A glutamate in a loop, with leucine, isoleucine and phenylalanine side chains nearby, marked the site where a nanobody was modelled against a bacterial aminotransferase. The structures and binding effects described here all came from computer prediction, and none was measured.

The target sequence: MLAAPQELLFGKGSALINDKRARTAQTPGGTGALRVAADFLAKNTPVKRVWVSNPSWPNHKSVFNSAGLEVREYNYYDAANHSLDFDALLASLSEAHAGDVVLFHGCCHNPTGIDPTLEQWQTLAQLSVEKGWLPLFDFAYQGFARGLEEDAEGLRAFVALHKELIVASSYSKNFGLYNERVGACTLVAADAETVDCALAR

The starting nanobody: QVQLQESGGGLVQAGGSLRLSCTTSGFTFSIFAVSWFRQAPGEEREFVGRIYIKTGETRYADSVKGRFTISRDNAKNTFYLQMNSLKTEDTAVYYCAAKEGIFAPDYWGQGTQVTVSS

This is the structural model for those sequences.
């Protein structure tokens, strides 16, 4: 069951899955996944600060603030050109320090609908490793932009370089004649022992 | 096997200085951060400061900012806590801890006693 959600995120045959570097918990909706992630970070890690895009889904700030985490914003949207202002994004994220969480929308950025290109995702992945950030992907809309595999390209660029990250996602489940949305929180660590120890706490 | 050992504790007069050392061994993996904590009798363990290994960035508790500094030796296996302008409320057992990632558990030293007299 849980391996199928990870295959959607990371792809079939992923070394990450085969090496058991990921553990997934089912949650009440995608908002539930974010709340689980925020509570885990606040309670079980030294993380104090989360960076979210400007603009972002309004509940991002409330979810992290209620867990006791400081929320800062990074620049994202160029309203004049209806595009991603990547230079401004990089400039504002230069203020994010080691141990900070940076929240990324895996695809279908809410509310702008503008996503990074693969090259931009690769740049962010490398910078995130260099700066010591913890990526947190909000991945509620996989499959809605370009397709299930294409929408995961940004996340997978990070997985290729990063030892630790969190994914808050949601999926449709078929129950007879209707779909039901189910949330999931996936924790990725450097090896199976580390991820198992983190969950035991 | 990972081991951390603190040293350098002792008795010091208020206003004085003391440097604690944390010697690390057995780490074959990258260390993400080294932290200092302290615990006074009857109190919960309190964060003092942290150094992030990859970037060299440091963080400090408000109660010690400007007075305490964390550094690392050239051989990269010893971490220092320089404590200046010591106050009697700094009296505690001081612990160093290291973690290999944000989700990894801390490895702890045994602690060293610091006593600040008036």
């Amino acid at each position: 069951m849980l391996a199928a959600p990870q295959e959607l995120l990371f792809g079939k045959g992923s070394a990450l899955i085969n090496d058991k570097r990921a553990r997934t918990a089912q949650t009440p909706g995608g908002t539930g996944a974010l709340r689980v992630a925020a509570d885990f970070l606040a309670k079980n890690t030294p993380v104090k600060r989360v960076w979210v895009s400007n603009p972002s889904w309004p509940n991002h700030k409330s979810v992290f603030n209620s867990a006791g985490l400081e929320v800062r914003e990074y620049n994202y949207y160029d309203a004049a050109n209806h595009s991603l202002d990547f230079d401004a994004l990089l400039a504002s994220l230069s203020e994010a320090h080691a141990g900070d969480v940076v929240l990324f929308h895996g695809c279908c950025h809410n509310p702008t609908g503008i996503d990074p290109t693969l090259e931009q995702w690769q740049t962010l992945a490398q910078l995130s490793v260099e700066k010591g950030w913890l990526p947190l992907f909000d991945f509620a809309y996989q499959g809605f932009a370009r397709g299930l595999e294409e929408d995961a390209e940004g996340l997978r660029a990070f997985v290729a370089l990063h030892k630790e990250l969190i994914v808050a996602s949601s999926y449709s489940k078929n129950f007879g004649l209707y779909n039901e949305r189910v949330g999931a929180c996936t924790l990725v660590a450097a090896d199976a022992e580390t991820v198992d120890c983190a969950l035991a706490r | 096997q990972v081991q951390l050992q603190e040293s350098g504790g002792g008795l010091v007069q208020a206003g004085g200085s003391l440097r604690l050392s944390c010697t690390t061994s057995g780490f074959t993996f990258s260390i993400f951060a080294v932290s200092w904590f302290r615990q006074a009798p009857g109190e919960e363990r309190e964060f003092v400061g942290r150094i992030y290994i990859k970037t060299g960035e440091t963080r400090y508790a408000d109660s010690v900012k400007g007075r305490f500094t964390i550094s690392r030796d050239n051989a990269k296996n010893t971490f220092y806590l320089q404590m200046n302008s010591l106050k009697t409320e700094d009296t505690a057992v001081y612990y160093c801890a290291a973690k290999e990632g944000i989700f990894a558990p801390d490895y702890w030293g045994q602690g060293t006693q610091v006593t600040v007299s008036s």

Residues are numbered sequentially along each chain, not by an antibody scheme. The glutamate was target Glu164, which formed backbone hydrogen bonds with Ile102 and Phe103 in CDR3, the nanobody's third binding loop. CDR2 lay against target His97, Ala98 and Gly99. Each mutant of the nanobody was compared with the baseline, the best design up to that point.

The first mutant combined Ala33 to Met in CDR1, Lys54 to Pro in CDR2, and Lys99 to Ser and Phe103 to Leu in CDR3, and it ranked far worse. Lys99 had rested on target Pro46, and Phe103 on a largely hydrophobic patch including target Phe40, Leu134, Ile166 and Leu187. The mutant could not be placed reliably, and no single edit could be blamed.

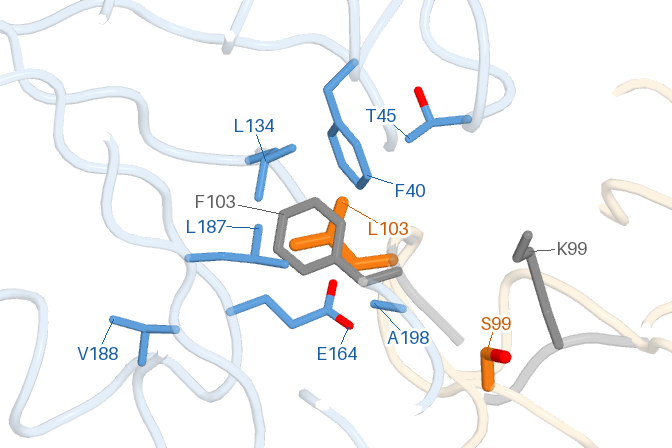
Phe103 to Leu and Lys99 to Ser, with old side chains in gray, new ones in orange, and target residues including Phe40, Leu134 and Glu164 in blue. Only one of the repeated predictions is pictured each time, with dashes for its possible hydrogen bonds; the description keeps to bonds found in a majority of the models.

Lys99 to Arg, alone, raised computed binding and became the baseline. Both side chains lay against target Pro46, but the lysine's positive charge sat close to target Arg201, and the arginine's did not. The edit may have eased a repulsion while preserving the packing.

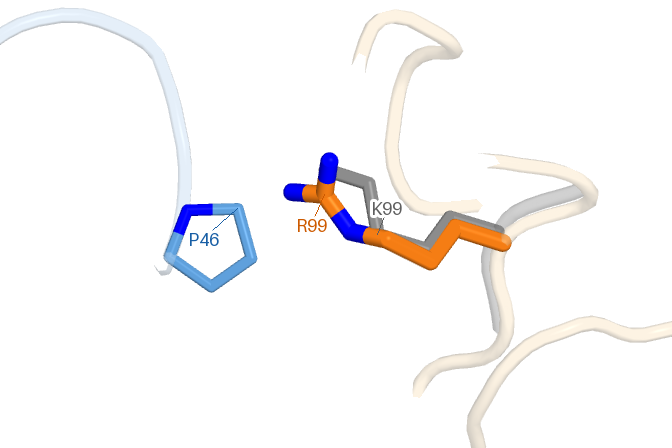
Lys99 to Arg beside target Pro46.

Lys54 to Val left predicted affinity about the same and was not kept. The lysine had leaned on target Glu130, whereas valine only grazed target residues 129 to 132 at the end of a helix. That lysine contact apparently contributed little.

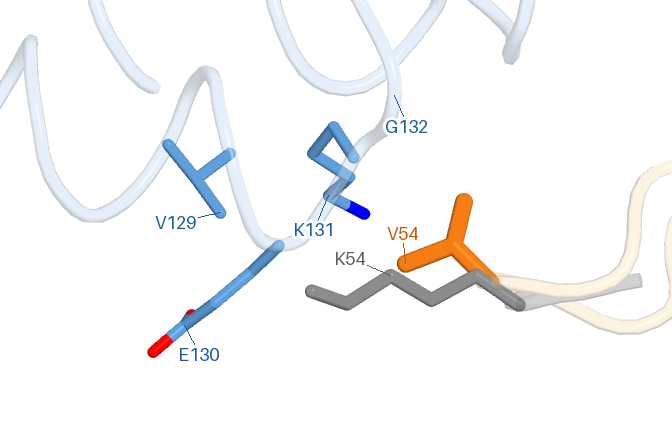
Lys54 to Val near target Val129, Glu130, Lys131 and Gly132.

With Phe29 to Trp in CDR1, Arg50 to Leu in CDR2, and Ile102 to Met and Ala104 to Ser in CDR3, the modelled interface deteriorated sharply. Trp29 lost the phenylalanine's contact with target Asp191, and binder Arg59 lost a hydrogen bond to the backbone of target Ala98. Leu50 and Met102 both settled against target Pro46, but new packing evidently did not offset the combined cost.

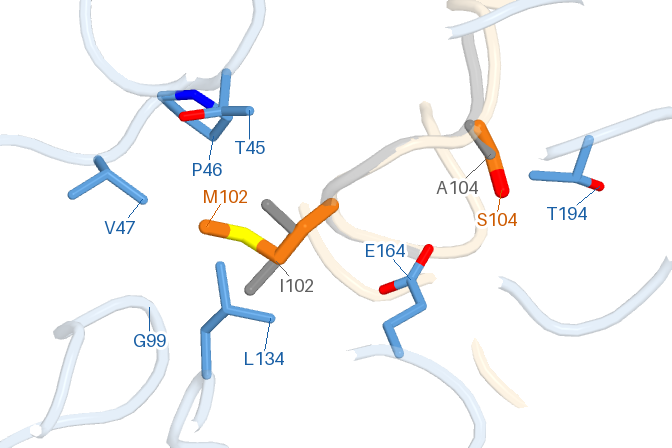
Ile102 to Met and Ala104 to Ser among target Pro46, Leu134, Glu164 and Thr194.

Ala104 to Gln was predicted to be very harmful. Alanine had only brushed target Glu164 and Thr194, while glutamine reached Thr194 and hydrogen-bonded to it. Elsewhere, binder Phe29 left target Asp191 and binder Glu57 lost its hydrogen bond to target His97, although CDR2 gained other contacts. Fitting the longer side chain may have shifted the other loops.

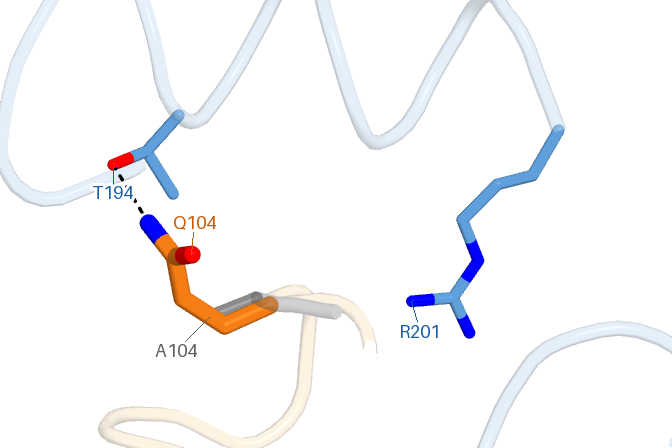
Ala104 to Gln with target Thr194 and Arg201.

Arg50 to Tyr and Tyr52 to Gln in CDR2, together with Arg99 to Ile and Ile102 to His, sent computed binding far down. No dependable complex emerged. The edits removed the ring that covered target Ala98 and Gly99 and replaced a hydrophobic partner of target Leu134 with a polar one, but their effects could not be separated.

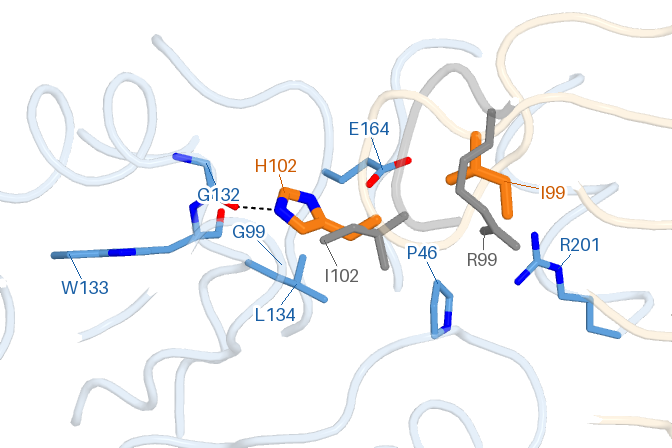
Ile102 to His and Arg99 to Ile near target Pro46, Leu134 and Glu164.

Arg99 to Ala ranked far worse on its own, leaving the nanobody's position on the target uncertain. A methyl group probably could not replace the long side chain that had reached target Pro46.

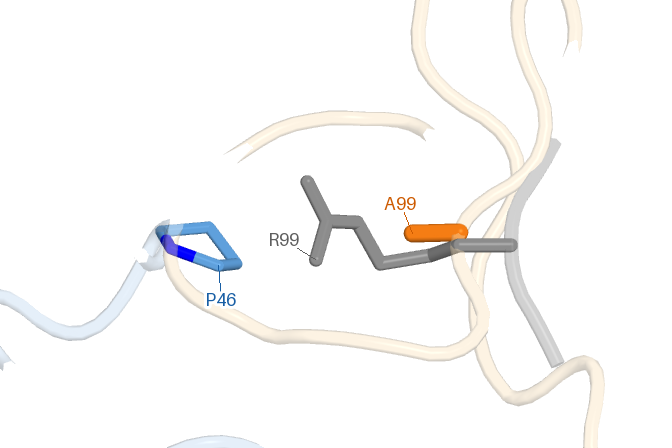
Arg99 to Ala, overlaid on the baseline's pose, beside target Pro46.

Predicted affinity was much lower for a mutant carrying Thr55 to Asp in CDR2 with Ile102 to Ser, Ala104 to Gln and Pro105 to Glu in CDR3. In the baseline, Thr55 had touched target Lys131, Ile102 target Leu134, and Pro105 target Cys197. Trading nonpolar packing for polar and charged groups was a plausible cause, but there was no trustworthy structure to inspect.

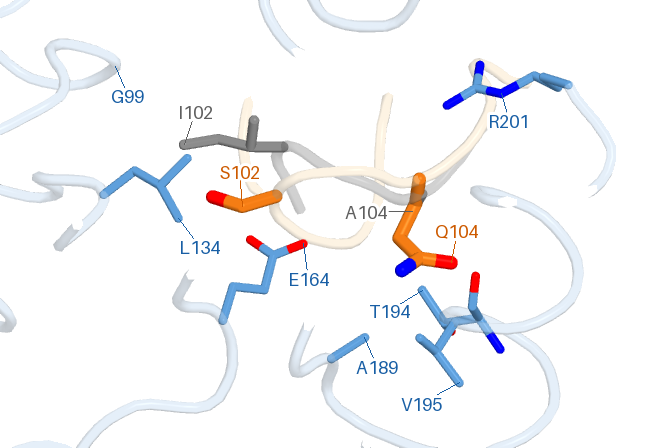
Ile102 to Ser and Ala104 to Gln, overlaid on the baseline's pose, with target Leu134, Glu164 and Thr194.

Arg99 to Ile, now alone, made the modelled interface deteriorate badly. As with alanine, no clear binding arrangement was found. Hydrophobic bulk seemed insufficient opposite target Pro46, suggesting that the reach or charge shared by arginine and lysine mattered.

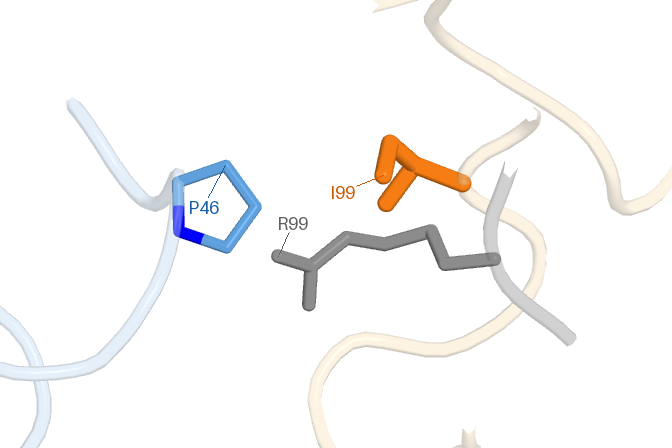
Arg99 to Ile next to target Pro46.

Thr28 to Lys in CDR1, paired with Phe103 to Leu, was predicted to be helpful, and both edits entered the baseline. Threonine had lacked a consistent partner, whereas lysine formed a salt bridge with target Asp191. Leucine covered less of the hydrophobic patch but retained target Phe40, Leu134 and Ile166, along with the backbone bond to Glu164. Binder Phe29 also picked up target Ala190. The gain could have come from the charge pair, the smaller side chain or both.

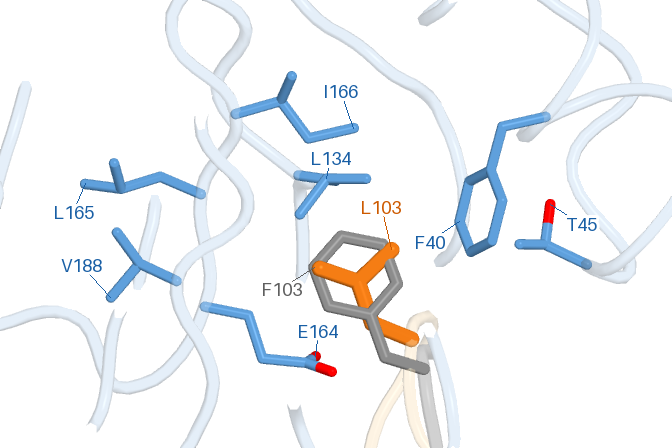
Phe103 to Leu among target Phe40, Leu134, Glu164 and Ile166.

Tyr52 to Gly drove computed binding steeply down. The tyrosine had lain across target Ala98 and Gly99, small residues that let a ring approach closely, and glycine made no lasting contact. Binder Phe32 took up those partners, but binder Glu57 lost its bond to the backbone of target Ala98 and other CDR2 contacts disappeared. The ring probably helped seat the whole loop.

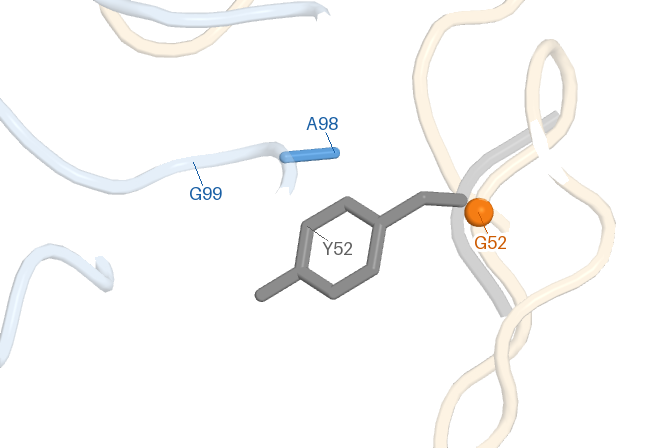
Tyr52 to Gly opposite target Ala98 and Gly99.

Lys54 to Tyr ranked worse. Lysine had only skimmed target Val129 and Glu130 in this baseline, and the ring merely skimmed Val129. Binder Arg50 came away from target Pro46, but the contacts offered little further explanation.

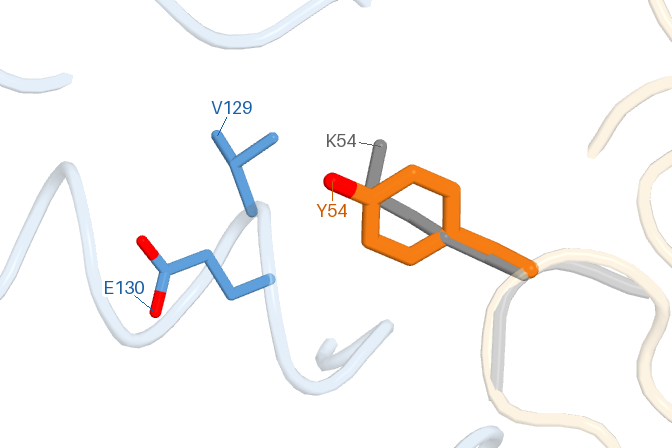
Lys54 to Tyr near target Val129 and Glu130.

Lys54 to Val, repeated on the newer baseline, was predicted to be harmless but brought no gain and was not adopted. Valine again sat loosely by target residues 129 to 132, consistent with a position at the rim of the interface.

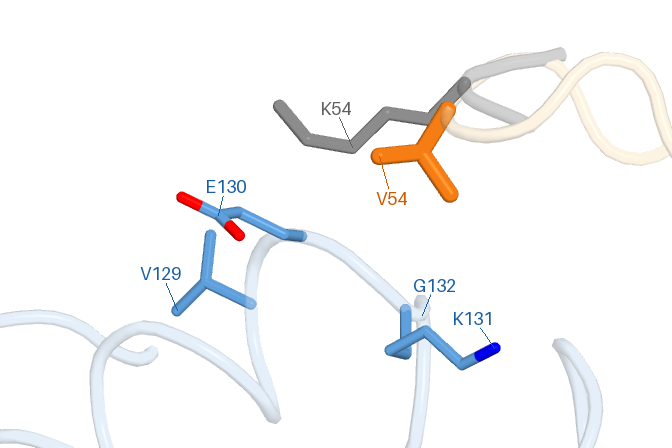
Lys54 to Val alongside target Val129 through Gly132.

The modelled interface improved with Phe32 to Tyr and Ala33 to Ser in CDR1, Arg50 to Phe and Ala104 to Gln, and all four were carried forward. Tyr32 kept the ring's contact with target Gly132 and added hydrogen bonds to the backbone of target Gly99 and Gly132, as a new hydroxyl could allow. Position 33 still had no regular partner, and Phe50 met target Ala98 where arginine had met Pro46. Gln104 hydrogen-bonded to target Glu164 and the backbone of Thr194, while binder Lys28 gained a salt bridge to target Glu193.

Gln104 alone had ranked far worse on an earlier baseline. Either its new surroundings suited it better, as its different hydrogen bonds suggested, or the accompanying edits outweighed its cost.

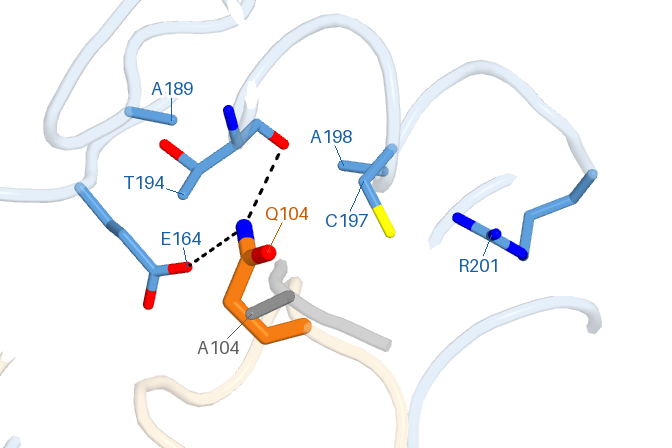
Ala104 to Gln with target Glu164, Thr194, Cys197 and Arg201.

Leu103 to Phe, a return to the starting residue, lowered predicted affinity. The ring added contacts with target Phe40 and Thr45, and its backbone bonded to target Arg201. However, binder Gln104 lost its bond to target Glu164, and binder Phe29 and Ile102 each lost some packing. This single edit showed that leucine was favored here, perhaps because it left its neighbors room to settle.

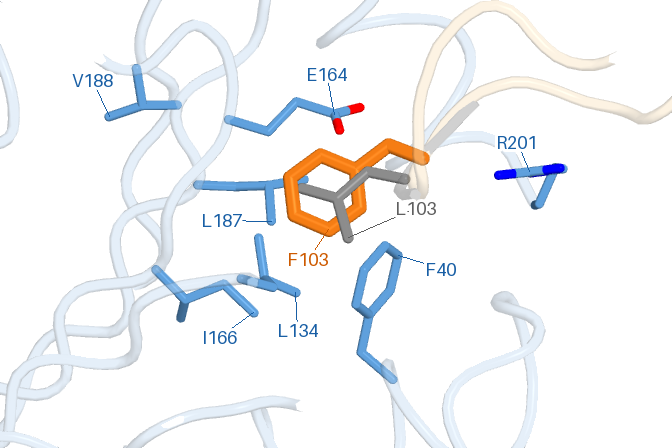
Leu103 to Phe among target Phe40, Leu134, Glu164 and Ile166.

Ile102 to Leu with Gln104 to Gly ranked far worse. Leu102 kept the isoleucine's partners and added target Pro46, but glycine gave up the hydrogen bonds to target Glu164 and Thr194. Between them, binder Leu103 slipped off target Leu134 and Ile166. Lost bonds and a more flexible loop were plausible causes, though the altered branching at 102 could also have contributed.

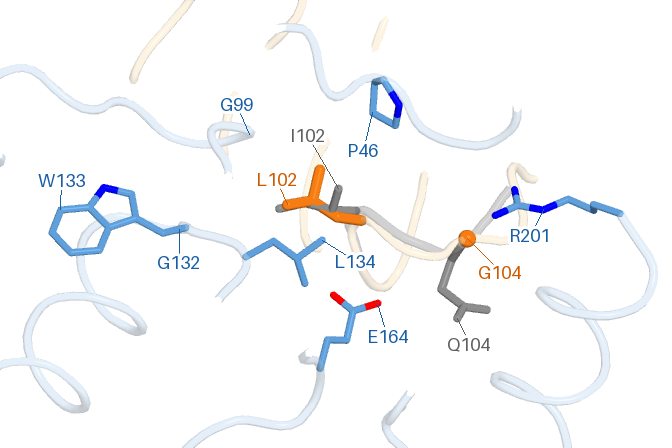
Ile102 to Leu and Gln104 to Gly near target Pro46, Leu134 and Glu164.

The best design overall carried Thr28 to Lys, Phe32 to Tyr, Ala33 to Ser, Arg50 to Phe, Lys99 to Arg, Phe103 to Leu and Ala104 to Gln. It ranked far better than the start, and its interface was predicted with confidence.

Its sequence: QVQLQESGGGLVQAGGSLRLSCTTSGFKFSIYSVSWFRQAPGEEREFVGFIYIKTGETRYADSVKGRFTISRDNAKNTFYLQMNSLKTEDTAVYYCAAREGILQPDYWGQGTQVTVSS

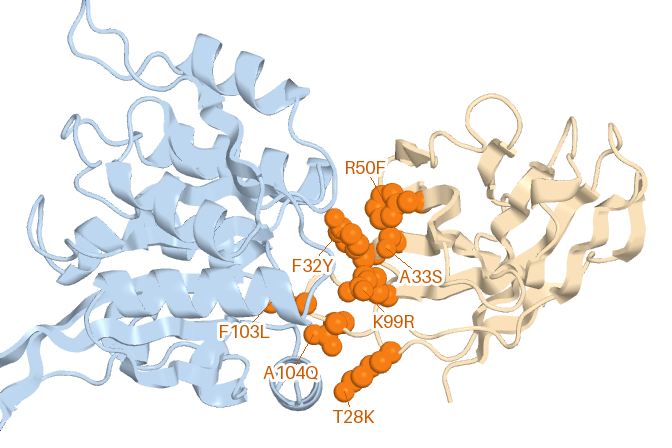
The whole final complex, with the target in pale blue, the nanobody in pale orange and side chains that differ from the start as orange spheres.

Against this target, the predictions favored a hydrophobic CDR3 tip, with Ile102 and Leu103 against target Leu134 and their backbone bonded to target Glu164. Leucine suited position 103 better than phenylalanine despite touching less. They also favored a long, positive side chain at 99, preferably arginine, against target Pro46, and a tyrosine at 52 over target Ala98.

Around that core, the favored design set Lys28 against target Asp191 and Glu193, Phe50 against target Ala98, and the hydrogen-bonding side chains Tyr32 and Gln104 against the target's backbone, although these ranked better only within combinations. Binder position 54 tolerated lysine or valine better than tyrosine. The predictions argued against alanine or isoleucine at 99, glycine at 52 and glutamine at 104 without the later edits. They also suggested leaving Ile102 in place, since every mutant that replaced it ranked far worse, though always alongside other edits.